Q: The target is an integrase DNA-binding domain-containing protein from Bacillota, possibly just one domain of it.

Target sequence: MQRRKDNKGRVLKDGEVYRKSDGLYMYRWTVKNGKRHTIYDATLEGLREKEEKIQRDLAEGIRIPE

Starting nanobody: QVQLQESGGGLVQAGGSLTLSCAVSGLTSSNSSVGWFRQAPGKEREFVAAINYASGDTYYTDSVKGRFTISRDNAKNTVFLQMNSLKPEDTAVYYCAAFSPGYYDPEDPASVYNYWGQGTQVTVSS

The two are predicted to dock like this:
């Protein structure tokens, strides 16, 4: 399995994307109704903090903020 | 609230230089990025350069690499675009834009940069 990396060699998790053109990070996931959502952050750390909140909210059945 | 104001545009001969400035106010998150886009008449707006506020890393579209430099003065909340070796194809309205983290629907990916200035005209004569 090929590992996707950012510009600093850090390995990205499933759903994480690094956009090389302007250096932004994205996290994509799909909710139960099949709708896809994307968030962006300028840092991998900031992205991952949001990922953790999203995954916690999904596990608890809490509606994702718009 | 975030506000962006560009300045420094003008008329210049090919081979010349200009420095664009973007005064940034209200952008408080270090998880932000500020960049420059440009739009020539009859064309879509295109990415030019960006600077990541957290890392200081810079990014450029291929056609400007080696000629343009983006930088930031943190003390004055100003982002600069130094444009050297200007060519007629650089003629465009240049926009400063800011990315602030948030949630986006995939159906609107072009709106990643949330805040935009009014634009400043750069005209490069041959």
């Amino acid at each position: 399995m090929q590992r996707r990396k950012d510009n600093k060699g850090r390995v990205l998790k499933d759903g994480e994307v690094y956009r090389k053109s302007d250096g932004l990070y994205m996290y994509r996931w799909t909710v139960k109704n099949g709708k896809r959502h994307t968030i962006y952050d300028a840092t991998l750390e900031g992205l991952r903090e949001k990922e953790e909140k999203i995954q916690r909210d999904l596990a608890e059945g809490i509606r994702i903020p718009e | 609230q975030v506000q962006l104001q560009e300045s420094g545009g003008g008329l210049v001969q090919a081979g010349g230089s200009l420095t664009l400035s973007c005064a940034v106010s209200g952008l408080t998150s270090s998880n932000s990025s500020v960049g420059w886009f440009r739009q020539a008449p009859g064309k879509e707006r295109e990415f030019v350069a960006a600077i990541n506020y957290a890392s200081g890393d810079t990014y450029y579209t291929d056609s400007v690499k080696g000629r343009f430099t983006i930088s930031r003065d943190n003390a004055k909340n100003t982002v600069f675009l130094q444009m050297n070796s200007l060519k007629p194809e650089d003629t465009a309205v240049y926009y400063c834009a800011a990315f602030s983290p948030g949630y986006y629907d995939p159906e609107d990916p072009a709106s990643v940069y949330n805040y935009w200035g009014q634009g400043t005209q750069v005209t490069v004569s041959s």

A: All structures and changes in binding here are computed predictions, not measurements.

Q: Numbering each chain sequentially, what do Asn52 to Lys and Ser55 to Asp do in the binder's CDR2?

A: They are predicted to strengthen binding, and this design becomes the template. Asn52 hydrogen-bonded to the backbone of target Ala42; the longer lysine keeps that bond and also reaches the backbone of Gly23. Ser55 had no steady partner, whereas aspartate forms a salt bridge with target Lys8. Either mutation could be responsible.

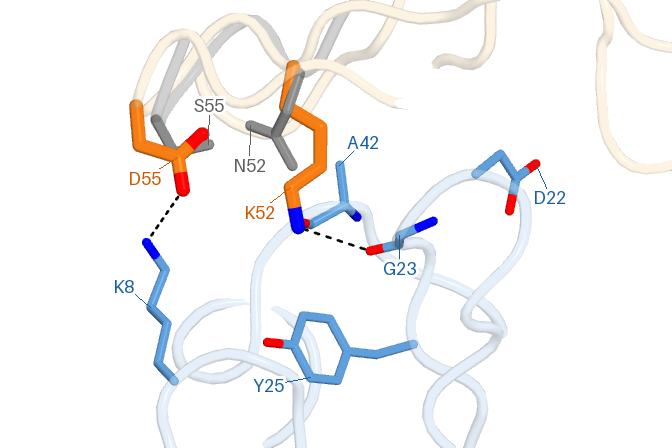
Asn52 to Lys and Ser55 to Asp near target Lys8, Gly23 and Ala42, with old side chains gray, new ones orange and target residues blue. Only one of the repeated predictions is pictured each time, with dashes for its possible hydrogen bonds; the discussion ignores those that don't recur across predictions.

Q: What about Tyr59 to Leu in CDR2, with Asp105 to Tyr and Val112 to Trp in CDR3?

A: Predicted binding weakens sharply, with no reliable pose, so the template stays. Tyr59 hydrogen-bonded to target Asn7 and Tyr18 and lay against the loop from Ser21 to Gly23; leucine cannot make those bonds. Asp105 was peripheral, but tryptophan may crowd the place where Val112 met target Tyr40.

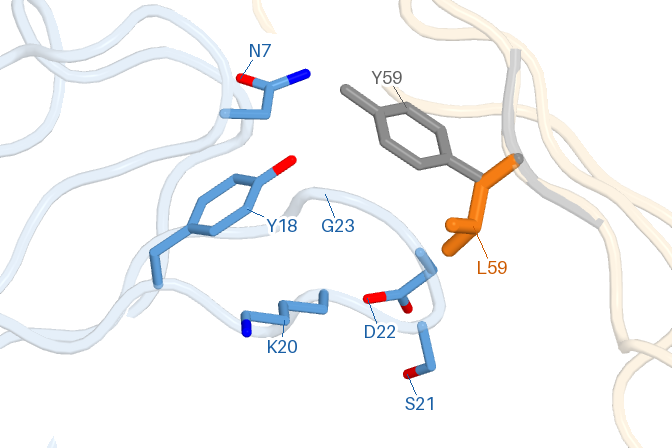
Tyr59 to Leu, overlaid on the earlier pose near target Asn7, Tyr18 and Asp22.

Q: And Ser32 to Gly in CDR1, with Asp55 to Ser?

A: This pair is predicted to weaken binding greatly and is dropped. No dependable pose emerges. Serine gives up the salt bridge to target Lys8, although the starting design managed without it. Ser32 only grazed target Ala42, but glycine might loosen CDR1.

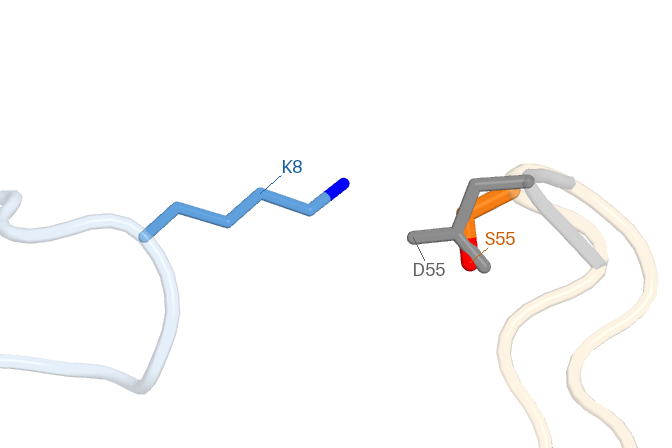
Asp55 to Ser beside target Lys8.

Q: The next round has Ser33 to Glu in CDR1 and Tyr113 to Glu in CDR3. What happens?

A: Binding is predicted to be much weaker, the pose is uncertain, and neither is kept. Ser33 brushed target Leu24 and Ala42, while Tyr113 touched Leu24 and hydrogen-bonded to Asp22. Negative charges plausibly suit neither that nonpolar patch nor the neighbouring aspartate.

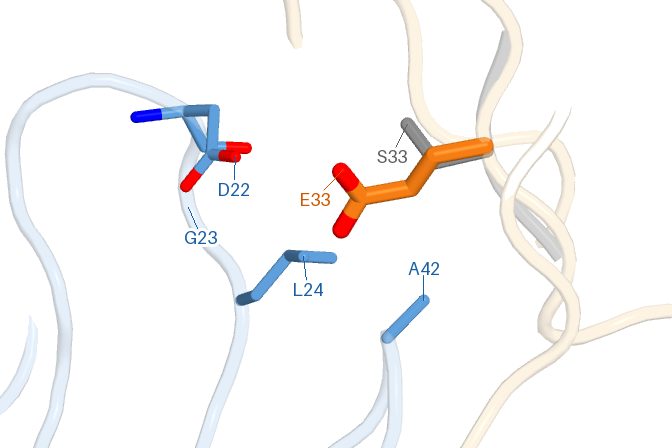
Ser33 to Glu, overlaid on the earlier pose near target Asp22, Leu24 and Ala42.

Q: How do Pro101 to Asp, Asp105 to Gln and Val112 to Met fare, all in CDR3?

A: They are predicted to weaken binding heavily and are discarded, having no credible pose. Pro101 rested on target Asp41, so aspartate there could bring like charges together while removing proline's stiffness. Methionine might also fit target Tyr40 less neatly than valine did.

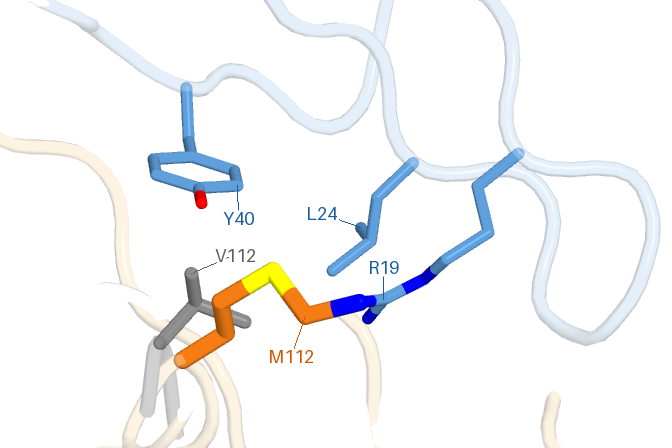
Val112 to Met near target Arg19, Leu24 and Tyr40.

Q: What of Phe99 to Asn and Pro109 to Ile, also in CDR3?

A: The prediction is far weaker binding, without a trustworthy pose, so the template holds. Phe99 covered target Leu24, Tyr40, Asp41 and Ala42, a surface that small, polar asparagine would struggle to fill. Pro109 hardly met the target, though it may shape the loop.

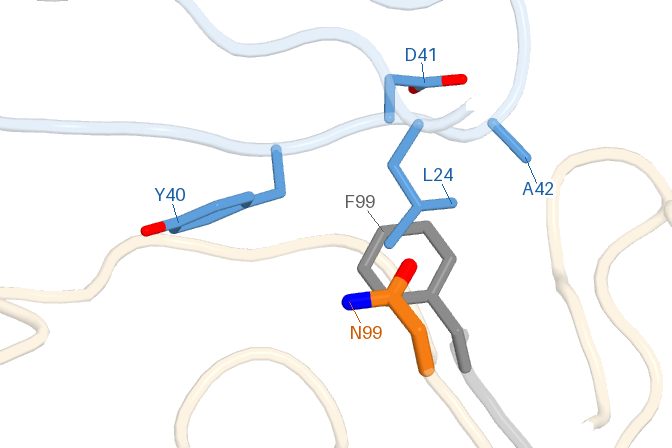
Phe99 to Asn among target Leu24, Tyr40, Asp41 and Ala42.

Q: Suppose CDR3 takes Tyr103 to Arg, Tyr104 to Arg and Pro106 to Ser?

A: These are predicted to strengthen binding, giving a new template. Tyr103 lay against target Lys50 and Lys53; arginine instead hydrogen-bonds to His37 and touches Glu66. Tyr104 only skimmed target Ile39, whereas Arg104 pairs backbone to backbone with Thr38 and leans on Tyr40, which Ser106 largely leaves.

Binder Gly102 and Glu107 also gain backbone hydrogen bonds, to target Tyr40 and Arg19 respectively. The loop seems to settle along the target's strand, though no single mutation can be credited.

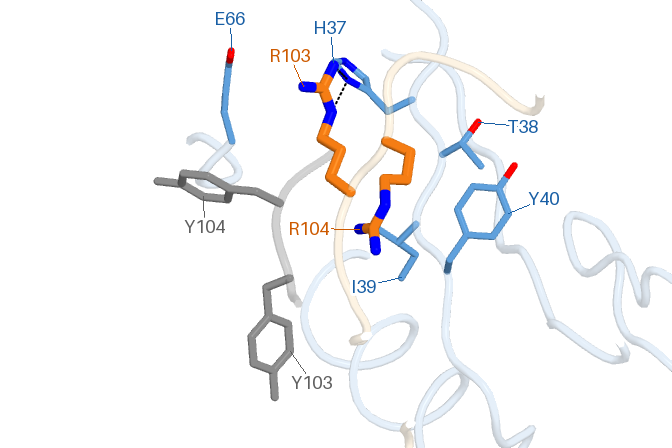
Tyr103 to Arg and Tyr104 to Arg near target His37, Thr38, Tyr40 and Glu66, with the old binder overlaid on the new pose.

Q: In that same loop, what follows from Phe99 to Val, Gly102 to Ile and Arg103 to Leu?

A: A large weakening of binding is predicted, and the template stands. Of Phe99's partners, valine retains only target Leu24. Ile102 loses glycine's backbone bond to target Tyr40, perhaps because a branched side chain prevents close approach. Leu103 finds target Ile39 and Ile64 but gives up the His37 bond, and binder Pro101, Arg104 and Glu107 lose contacts too.

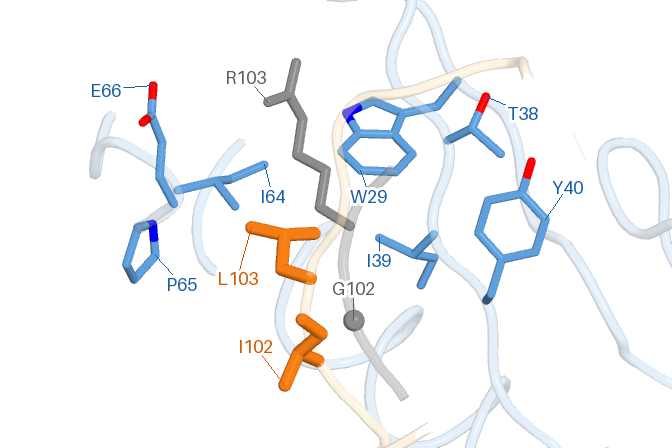
Arg103 to Leu and Gly102 to Ile near target Ile39, Tyr40 and Ile64.

Q: And Lys52 to Val with Pro109 to Tyr?

A: Predicted binding weakens steeply, no convincing pose appears, and both are set aside. Valine's side chain cannot replace lysine's hydrogen bonds to the backbone of target Gly23 and Ala42. Pro109 was only just touching target Arg19, so any effect there may come through loop shape.

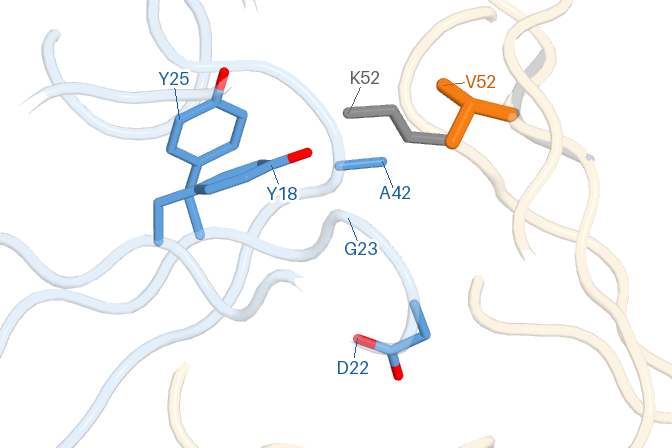
Lys52 to Val, overlaid on the earlier pose near target Gly23 and Ala42.

Q: What do Tyr59 to Phe, Glu107 to Gln and Tyr113 to Ala do?

A: Together they are predicted to weaken binding severely, leaving the pose unresolved and the template unchanged. Phenylalanine lacks the hydroxyl for bonding to target Asn7 and Tyr18, and neutral glutamine cannot keep Glu107's salt bridge with target Arg28. Tyr113 makes only glancing contact in this template, so the polar losses look likelier causes.

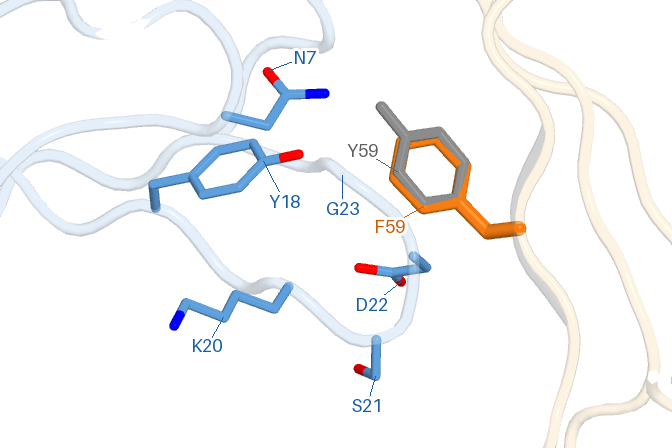
Tyr59 to Phe, overlaid on the earlier pose near target Asn7, Tyr18 and Asp22.

Q: How about Lys52 to Arg and Tyr59 to Trp?

A: Predicted binding stays about level, and the template is retained. Tryptophan still covers target Ser21 to Gly23 and hydrogen-bonds to Tyr18, though not Asn7. Arginine keeps the bond to target Ala42, loses Gly23 and brings its positive charge near Lys8. Both appear to preserve enough of the original chemistry.

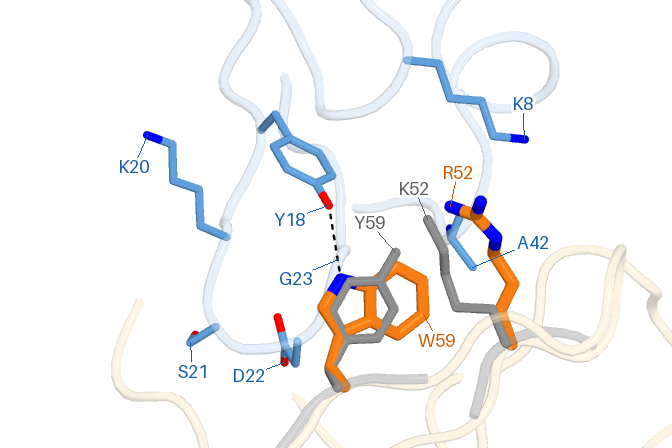
Tyr59 to Trp and Lys52 to Arg near target Lys8, Tyr18, Gly23 and Ala42.

Q: What if the round combines Lys52 to Leu, Tyr59 to Val and Phe99 to Val?

A: That is predicted to weaken binding greatly and is not carried forward. Leu52 touches only target Ala42, Val59 only Asp22 and Val99 only Leu24. The hydrogen bonds from positions 52 and 59 vanish, and a new one from binder Glu107 to target Thr38 apparently cannot compensate.

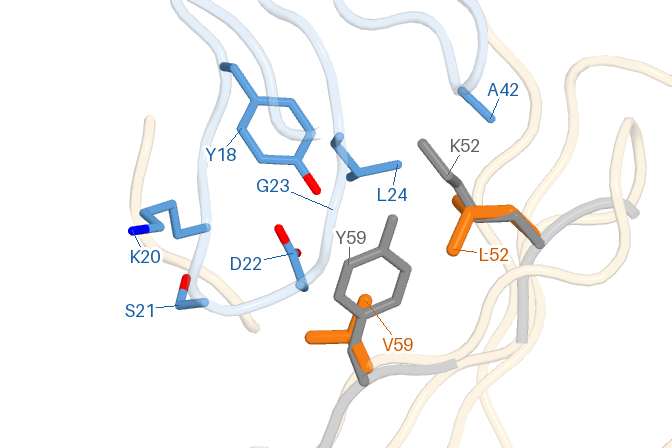
Tyr59 to Val and Lys52 to Leu near target Tyr18, Asp22 and Ala42.

Q: And Asp55 to Ser, Tyr59 to Gln and Gly102 to Leu?

A: Much weaker binding is predicted, with no settled pose, so the template remains. Serine forfeits the salt bridge to target Lys8. Glutamine can hydrogen-bond but has no ring to lay on the target's loop, and leucine may obstruct the backbone pairing with target Tyr40.

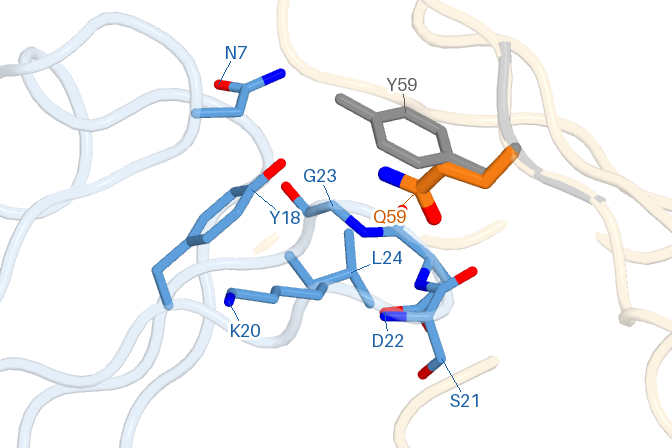
Tyr59 to Gln, overlaid on the earlier pose near target Asn7, Tyr18 and Asp22.

Q: What comes of Ser32 to Val, Tyr53 to Trp in CDR2, and Val112 to Ile?

A: They are predicted to strengthen binding and join the template. The contacts do not really explain why: position 32 still grazes target Ala42, position 53 has no steady partner, and Ile112 sits on target Tyr40 as valine did. Elsewhere, binder Ser106 gains a backbone hydrogen bond to Tyr40 and Asn31 reaches target Thr43. Asn31 also loses its backbone bond to Ala42, and Glu107 leaves target Met26.

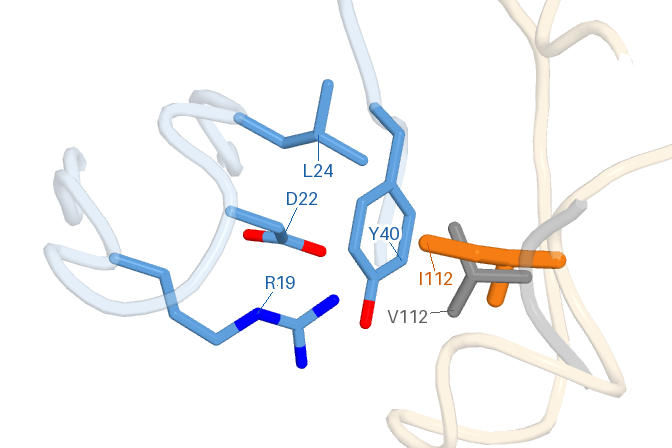
Val112 to Ile near target Leu24 and Tyr40.

Q: What about Tyr59 to Arg with Ile112 to Met?

A: Binding is predicted to weaken drastically, no reliable pose forms, and the pair is dropped. Arginine replaces the ring that lay on target Ser21 to Gly23 and bonded to Tyr18. Flexible methionine may sit less snugly than isoleucine on target Tyr40.

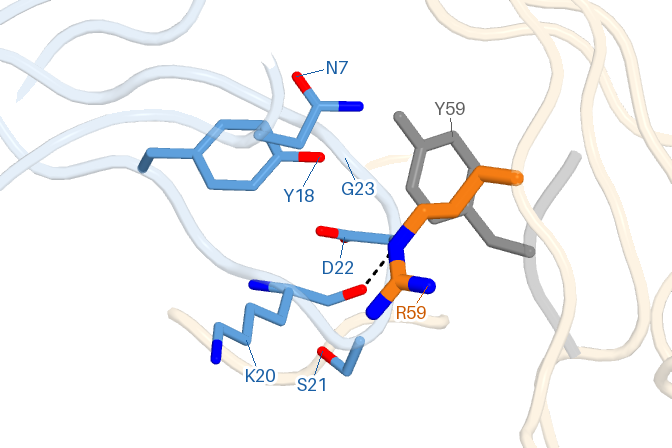
Tyr59 to Arg near target Tyr18, Ser21 and Asp22.

Q: And Ser33 to Ile, Asp55 to Glu and Phe99 to Gly?

A: The pairing of binder and target is predicted to weaken greatly, so the template stays. Glu55 preserves the salt bridge with target Lys8, and Ile33 now presses on Ala42, but Gly99 loses all of phenylalanine's contacts. The pose shifts and binder Asn31 lets go of target Asp41. The missing ring is the likeliest cause, though it is not isolated.

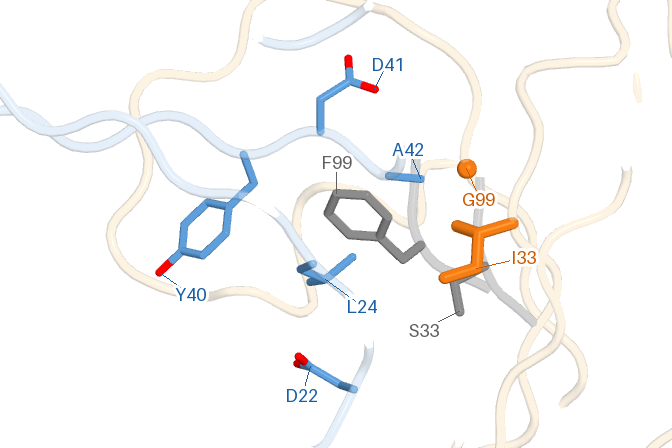
Phe99 to Gly and Ser33 to Ile near target Leu24, Tyr40, Asp41 and Ala42.

Q: Which design is best overall?

A: The template that gained Val32, Trp53 and Ile112, which also carries Lys52, Asp55, Arg103, Arg104 and Ser106. It is predicted to bind far more strongly than the start, with moderate confidence in the modelled interface.

Final nanobody: QVQLQESGGGLVQAGGSLTLSCAVSGLTSSNVSVGWFRQAPGKEREFVAAIKWADGDTYYTDSVKGRFTISRDNAKNTVFLQMNSLKPEDTAVYYCAAFSPGRRDSEDPASIYNYWGQGTQVTVSS

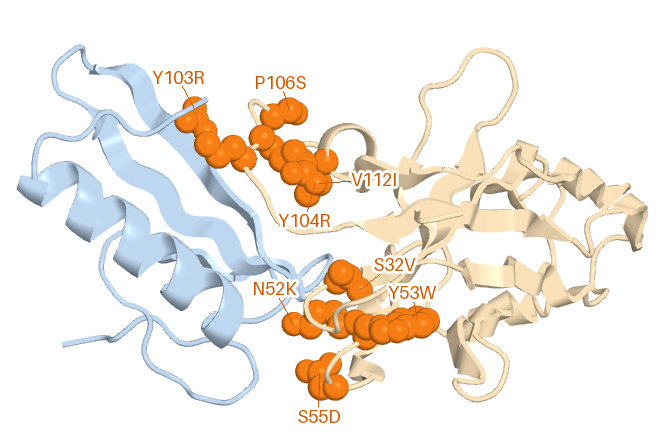
The final complex, with the target pale blue, the binder pale orange and side chains that differ from the start as orange spheres.

Q: What does this target want from a binder?

A: The predictions favor a large aromatic at binder position 99, covering target Leu24 and Tyr40 to Ala42, and a hydrogen-bonding aromatic at 59, against Tyr18 and Ser21 to Gly23. Position 52 suits a long hydrogen-bond donor that reaches the target's backbone. Acidic residues at 55 and 57 meet target Lys8, Glu107 meets Arg28, and Asn31 bonds to Asp41.

Along the target's strand from His37 to Tyr40, they favor glycine at 102 and the combination of Arg103, Arg104 and Ser106, with valine or isoleucine at 112 against Tyr40.

They disfavor shrinking 99, aliphatic residues at 52 or 59, bulk at 102, methionine or tryptophan at 112, and new acidic residues near target Asp22 or Asp41. Since every round combines mutations, each of these preferences is an inference.